Scientist: One strand of peptide deformylase carries a leucine with both its side chain and its backbone open to a partner. That enzyme is our target, and its sequence is: MAQLNIRTEHDPALRKKSRPVTEITQRIRTLLDDMLETMRAADGVGLAAPQVGVLRRIVVIEVTPGEVLELINPKILAQSGEMTGLEGCLSVPGKQGVVKRPSFVRVEALDRNGVMQTYEGTELLARCLCHEIDHLDGILYTDKAEKIIYPDEDGEYSEDDET

The starting design, an 83-residue minibinder, is: SANHTPEERADMRRQYDAYYAELLRKYQSLYDAEHARLRAEAEARGLTGEDERALRELREKQRRKARRLAFMMAPGLRYELEQ

Backbone model:
Amino acid sequence: MAQLNIRTEHDPALRKKSRPVTEITQRIRTLLDDMLETMRAADGVGLAAPQVGVLRRIVVIEVTPGEVLELINPKILAQSGEMTGLEGCLSVPGKQGVVKRPSFVRVEALDRNGVMQTYEGTELLARCLCHEIDHLDGILYTDKAEKIIYPDEDGEYSEDDET
Amino acid sequence: SANHTPEERADMRRQYDAYYAELLRKYQSLYDAEHARLRAEAEARGLTGEDERALRELREKQRRKARRLAFMMAPGLRYELEQ
């Protein structure tokens, strides 16, 4: 497994539409492994292939430790509700955005073995699914943010700072 | 905000605080389970002083991540208060 280089927001690759995977090869499985390692090393909960310079419709997500979702050619089948929260992105360091998302999504995608899976997400998983699938279409959360927040240098939130 | 009375803002703040605390407990519990599993694996092969140091550093990283995730998921409610 290898750590990949994460592209930042001015990289043109982040604005391109990723192409579907037509054959799940060993190279695709190796990419999934490398993306997971890269995401974990950067302390993220999701990563899309364009963020590492690969324009394929591939996403990895781990919102719960040890529960990894590997999504190839993901498609949102249904969405409902609404929730507002902060999003950050490994490709947009130093910023967070207030983003409104569906509170429920249903997604279908192939896993690494080419088996179609259906996932239903709420809370952080719903947000992460929408965020990562947007990357596959060249969409960054900053396009959808109602407000941009710049965290302090240590990135730590204090309740006293909010009063 | 102009859209809320002071009493309404106070109640929404209490809801925010309660939701943040709930999320923090949830994420901390998940990371506590991960930490316990990794400690058990180290113990099975003979826990060293270096293992103990690594596990302490992991615990601190996990606590920071739990706070960050709870903060990111809860502020939507806080920003609705400020509308």

How do they meet?

Colleague: Nothing here is measured: the structures are computed, and every effect on binding is a judgment drawn from the modelled interface. From the binder's second helix, Met72 rests on that leucine, target Leu86, and makes a backbone hydrogen bond with it, while Lys65 and Arg68 pair with target Asp43. The first helix lies along the target's Thr64–Pro65 loop.

Scientist: What happens with methionine in place of Leu30, in the first helix?

Colleague: The edit is predicted to be beneficial, and this mutant becomes the incumbent. Leucine lies against target Thr64, whereas methionine reaches Pro65 too, probably because it is longer and more flexible. The binder also shifts, giving up contacts with target Tyr157 and Lys147.

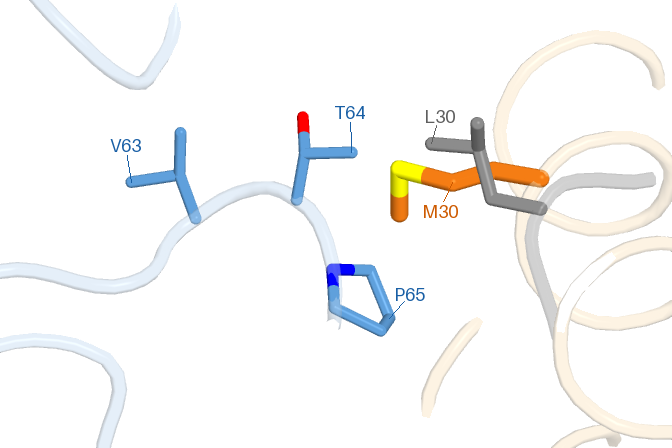
Methionine in place of Leu30 near target Thr64 and Pro65, with the old side chain gray, the new one orange and target residues blue. The close-ups each come from a single predicted structure, whose polar contacts are dashed; only those that persist from model to model count as bonds in the text.

Scientist: And leucine in place of Phe71 with glutamine in place of Met73, both in the second helix?

Colleague: Predicted affinity is lower, so the incumbent stays. Phe71 sits against target Leu86, which the smaller leucine only grazes. Glutamine keeps Met73's contact with target Leu124 but loses Glu123, and the pose moves. Either loss of packing could be responsible.

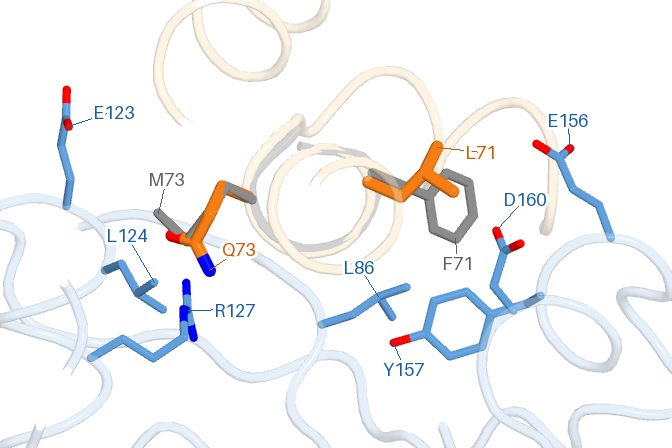
Leucine in place of Phe71 and glutamine in place of Met73, with target Leu86, Glu123 and Leu124.

Scientist: What about glutamate in place of Met73, alone?

Colleague: That is expected to be a much weaker binder, and it is dropped. Methionine covers target Glu123 and Leu124, while glutamate brings a negative charge close to Glu123. Repulsion and lost nonpolar contact probably both count. Binder Leu69 also comes away from Leu124.

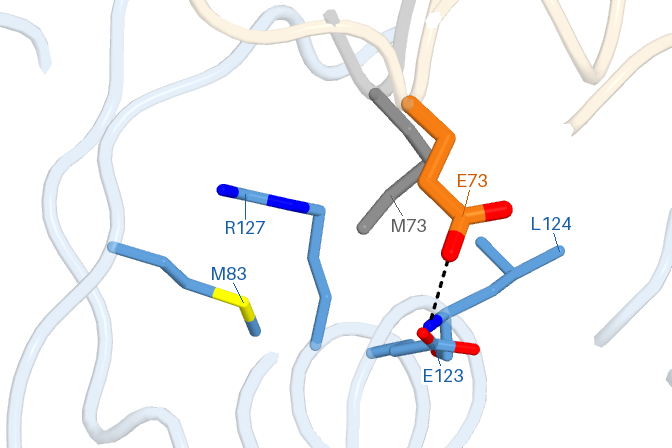
Glutamate in place of Met73 beside target Glu123, Leu124 and Arg127.

Scientist: Suppose we take glutamate in place of Tyr31, isoleucine in place of Glu34 and glutamine in place of Leu69?

Colleague: The mutant ranks far worse and is set aside. In the incumbent, Tyr31 and Glu34 touch target Pro65, and Leu69 meets target Leu124. Polar groups may suit those greasy surfaces poorly, but the mutant has no reliable placement, and the edits cannot be separated.

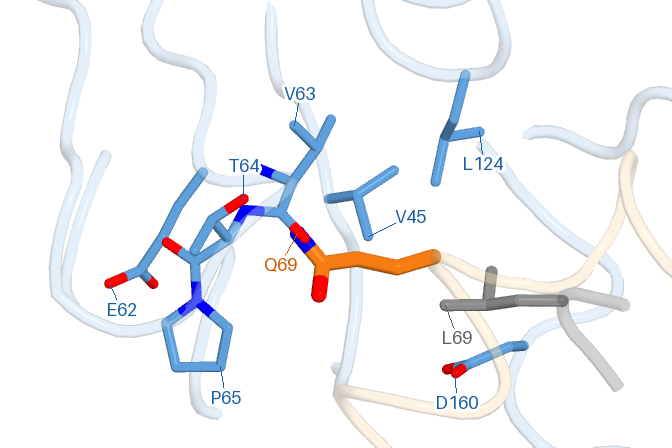
Glutamine in place of Leu69, overlaid on the earlier pose, near target Val45 and Leu124.

Scientist: Along the second helix, how about aspartate in place of Lys65, asparagine in place of Arg68 and glutamate in place of Gly76?

Colleague: Together they are predicted to be strongly deleterious, and none is kept. Both salt bridges to target Asp43 lose their positive partner, and one partner turns negative. That plausibly explains why no convincing pose emerges, although the edit at Gly76, which has no steady contact, may contribute.

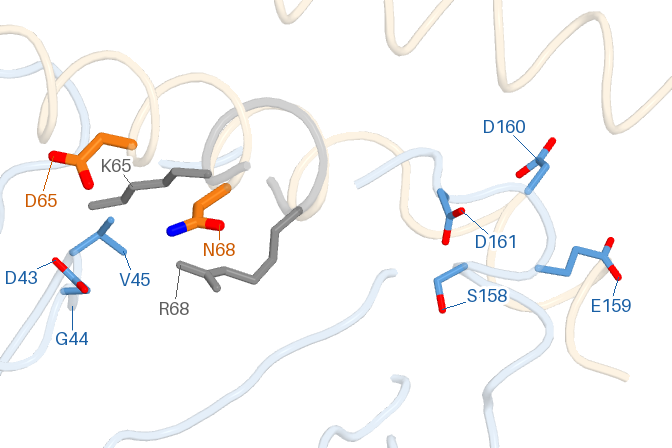
Aspartate in place of Lys65 and asparagine in place of Arg68, with target Asp43, Gly44 and Val45.

Scientist: And phenylalanine in place of Met72, glutamate in place of Met73 and aspartate in place of Glu80?

Colleague: Predicted affinity is far lower, and the incumbent stands. The docking becomes uncertain, so I cannot say whether a ring fits where Met72 meets target Leu86 and Glu87. Binder Glu80 only brushes target Thr84. Glutamate at 73 is costly alone and could account for much of this.

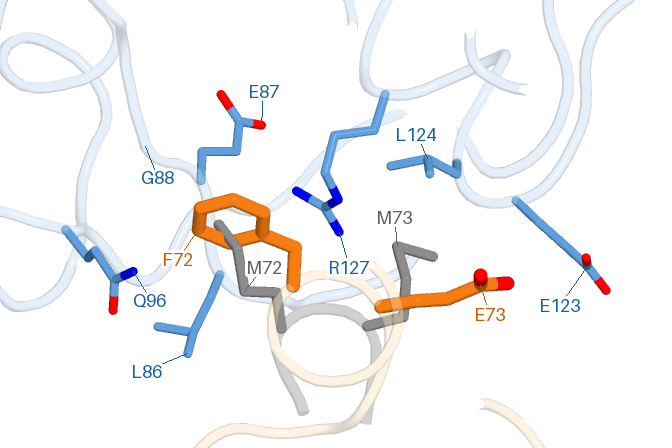
Phenylalanine in place of Met72 and glutamate in place of Met73, with target Leu86, Glu87, Glu123 and Leu124.

Scientist: What of phenylalanine in place of Tyr19 with leucine in place of Met30, in the first helix?

Colleague: This ranks far worse and is discarded. Restoring leucine gives up the methionine that reaches target Pro65, and the mutant finds no dependable pose. The starting design docks with that leucine, so suspicion also falls on Tyr19's missing hydroxyl. Its faint contact with target Glu123 doesn't explain such a drop.

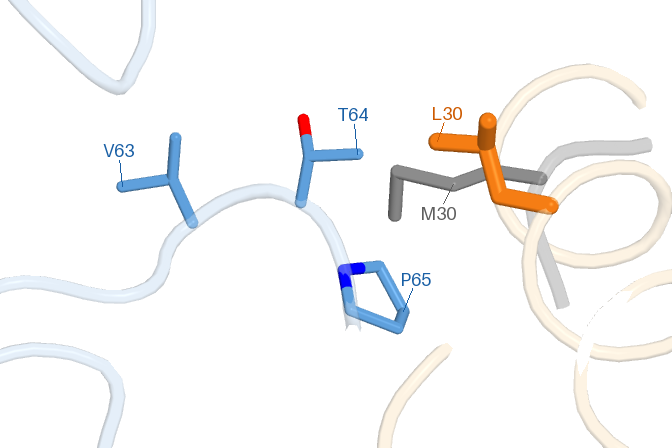
Leucine in place of Met30 beside target Val63, Thr64 and Pro65.

Scientist: Next, alanine in place of Tyr27, glutamate in place of Arg68 and alanine in place of Met73?

Colleague: We would expect a much weaker binder, so these go no further. The charge paired with target Asp43 is reversed, and side chains bordering target Leu124 shrink to methyl groups. Any of these might explain the lack of a trustworthy pose.

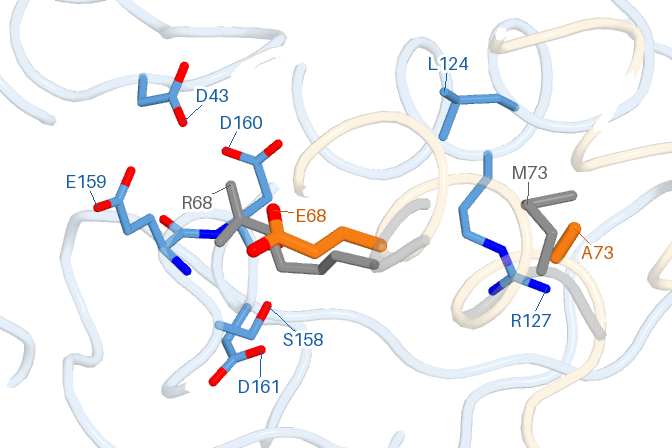
Glutamate in place of Arg68 and alanine in place of Met73, overlaid on the earlier pose, with target Asp43 and Leu124.

Scientist: How does asparagine in place of Lys26 fare with glutamine in place of Met72?

Colleague: The pair is predicted to be highly deleterious and is left behind. Neutral asparagine cannot reproduce Lys26's salt bridge to target Glu123, and glutamine is a polar substitute for the methionine on target Leu86. The complex is too uncertain to apportion blame.

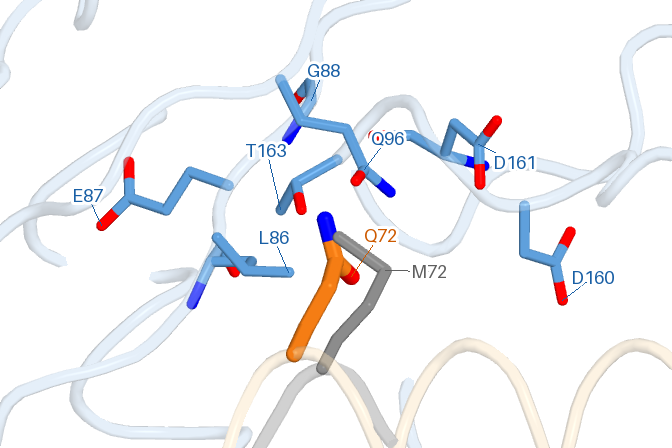
Glutamine in place of Met72, overlaid on the earlier pose, near target Leu86, Glu87 and Gln96.

Scientist: And just tryptophan in place of Tyr27, in the first helix?

Colleague: It ranks far worse, leaving the incumbent unchanged. Tyrosine skims target Leu124, whereas tryptophan settles against target Val63 and Pro65 as the binder shifts. Binder Phe71 even regains target Tyr157. The contacts alone don't explain the outcome; perhaps the larger ring forces a poorer overall fit.

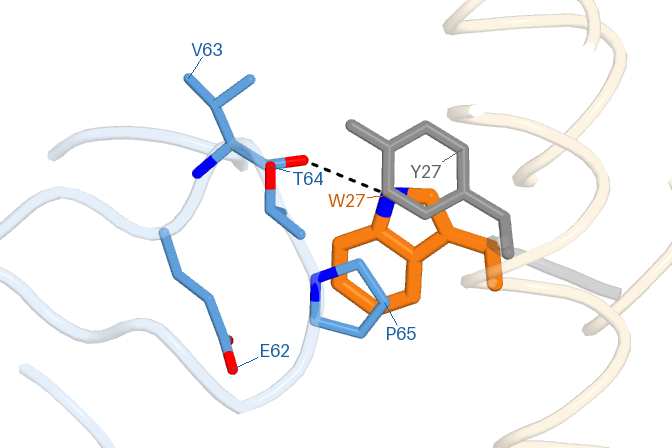
Tryptophan in place of Tyr27, with the old binder overlaid on the new pose, near target Val63 and Pro65.

Scientist: Earlier in that helix, what about alanine in place of Asp17 and arginine in place of Tyr20?

Colleague: Predicted affinity is higher, making this the incumbent. Neither old residue has a steady contact, nor does the alanine, but arginine forms a salt bridge with target Glu159 in a shifted pose. Adding positive charge and removing negative charge could both suit this acidic stretch, so the credit remains undivided.

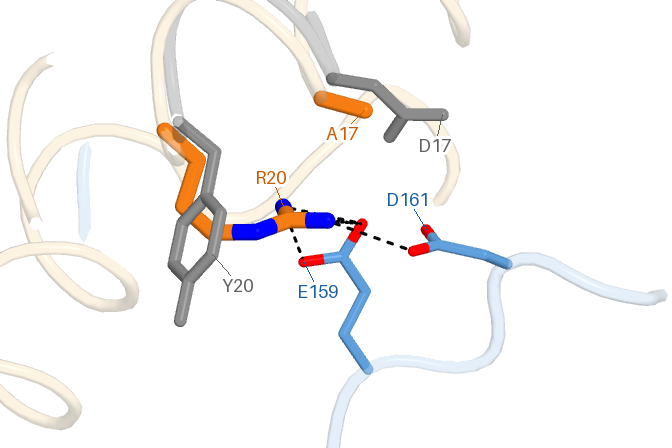
Alanine in place of Asp17 and arginine in place of Tyr20, with target Glu159 and Asp161.

Scientist: What does tyrosine in place of Pro75 do in the second helix?

Colleague: It is expected to give a stronger binder and is carried forward. Proline touches target Gly85 and Leu86; tyrosine spans Leu86 and Val98, a nonpolar surface suited to a ring. Binder Gly76 gains a backbone hydrogen bond with target Thr84, perhaps because removing proline relaxes the local backbone. Binder Met72 now reaches target Gln96, and binder Tyr79 trades contact with target Ile149 for a hydrogen bond to Glu146.

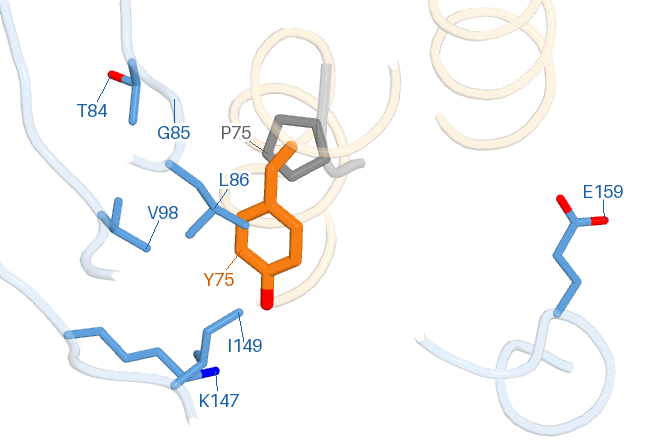
Tyrosine in place of Pro75 among target Thr84, Gly85, Leu86 and Val98.

Scientist: And leucine in place of Arg13, valine in place of Tyr31 and arginine in place of Glu80?

Colleague: The mutant ranks better and takes over as incumbent. Neither Leu13 nor Arg80 holds a steady contact, valine scarcely reaches target Pro65 where tyrosine rested, and binder Met30 loses Pro65 too. Binder Leu69 does gain target Val45, but the contacts offer no clear explanation.

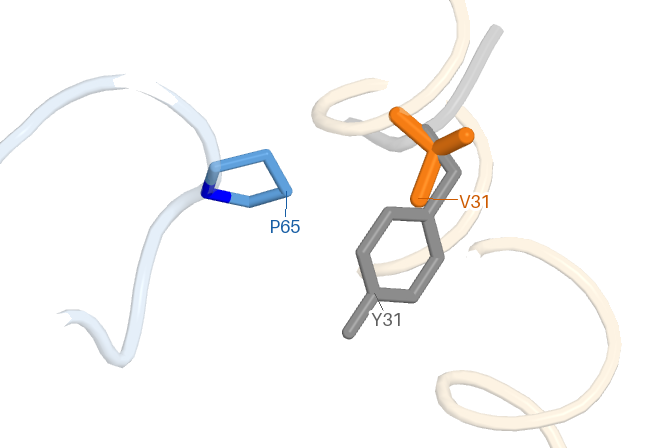
Valine in place of Tyr31 beside target Pro65.

Scientist: How about lysine in place of Tyr16, tyrosine in place of Met30 and leucine in place of Arg67?

Colleague: Predicted affinity is much lower, so we keep the incumbent. Tyr16 has no steady partner, Arg67 just grazes target Glu156, and Met30 lies on target Thr64. A rigid ring might crowd that loop, but without a credible pose this is conjecture.

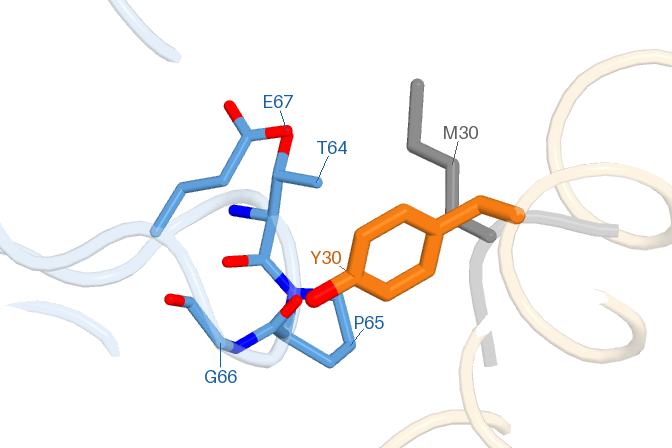
Tyrosine in place of Met30, overlaid on the earlier pose, near target Thr64 and Pro65.

Scientist: And asparagine in place of Met72, glutamine in place of Arg78 and aspartate in place of Glu82?

Colleague: The combination is predicted to be deleterious and is not adopted. Asparagine keeps the backbone bond and packing with target Leu86 and hydrogen-bonds to Gln96, but loses Glu87. Arg78's light touch on target Ser158 disappears, as does Glu82's salt bridge to target Lys147, perhaps because aspartate is too short. No one edit is isolated.

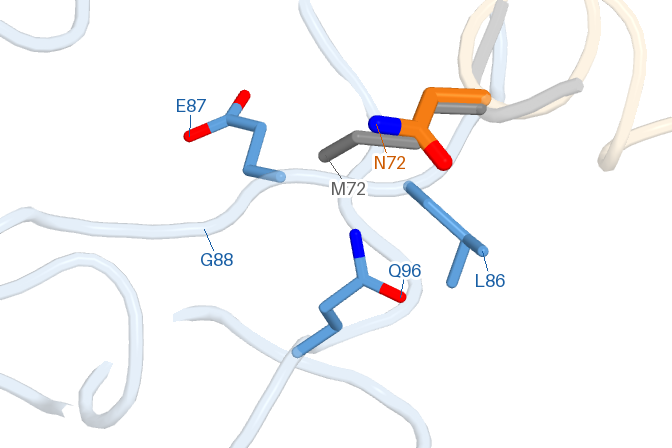
Asparagine in place of Met72 with target Leu86, Glu87 and Gln96.

Scientist: Which design comes out best overall?

Colleague: The one carrying Leu13, Ala17, Arg20, Met30, Val31, Tyr75 and Arg80. It ranks far better than the start, with a confidently predicted interface. Its sequence is: SANHTPEERADMLRQYAAYRAELLRKYQSMVDAEHARLRAEAEARGLTGEDERALRELREKQRRKARRLAFMMAYGLRYRLEQ

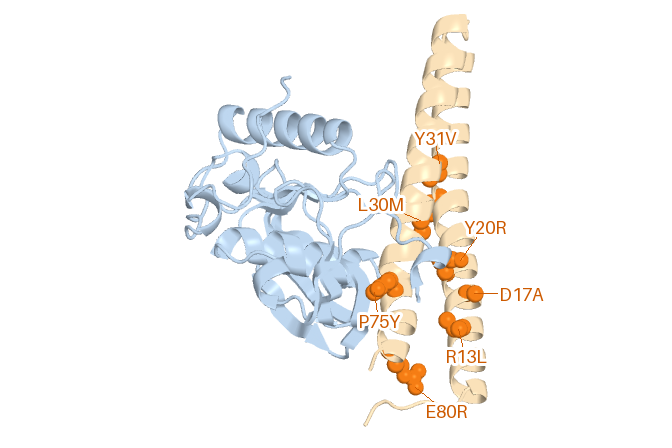
The final complex, with the target pale blue, the binder pale orange and side chains that differ from the start as orange spheres.

Scientist: So what does this target want from a binder?

Colleague: The predictions favor nonpolar cover around target Leu86 and Val98, supplied by binder Phe71, Met72, Tyr75 and Tyr79, with backbone hydrogen bonds from Met72 and Gly76 to that strand's Leu86 and Thr84. They also favor greasy side chains at binder 69 and 73 against target Leu124, and flexible methionine at 30 beside target Thr64.

Around these, the preferred designs match charges: binder Arg20 with target Glu159, Lys26 with Glu123, Arg68 with Asp43, and Glu82 with Lys147. The clearest things to avoid are an acid at binder 73 and tryptophan at 27. Removing the positive charges facing target Asp43, or replacing binder Met72, also looks risky, though those edits appear only in combinations.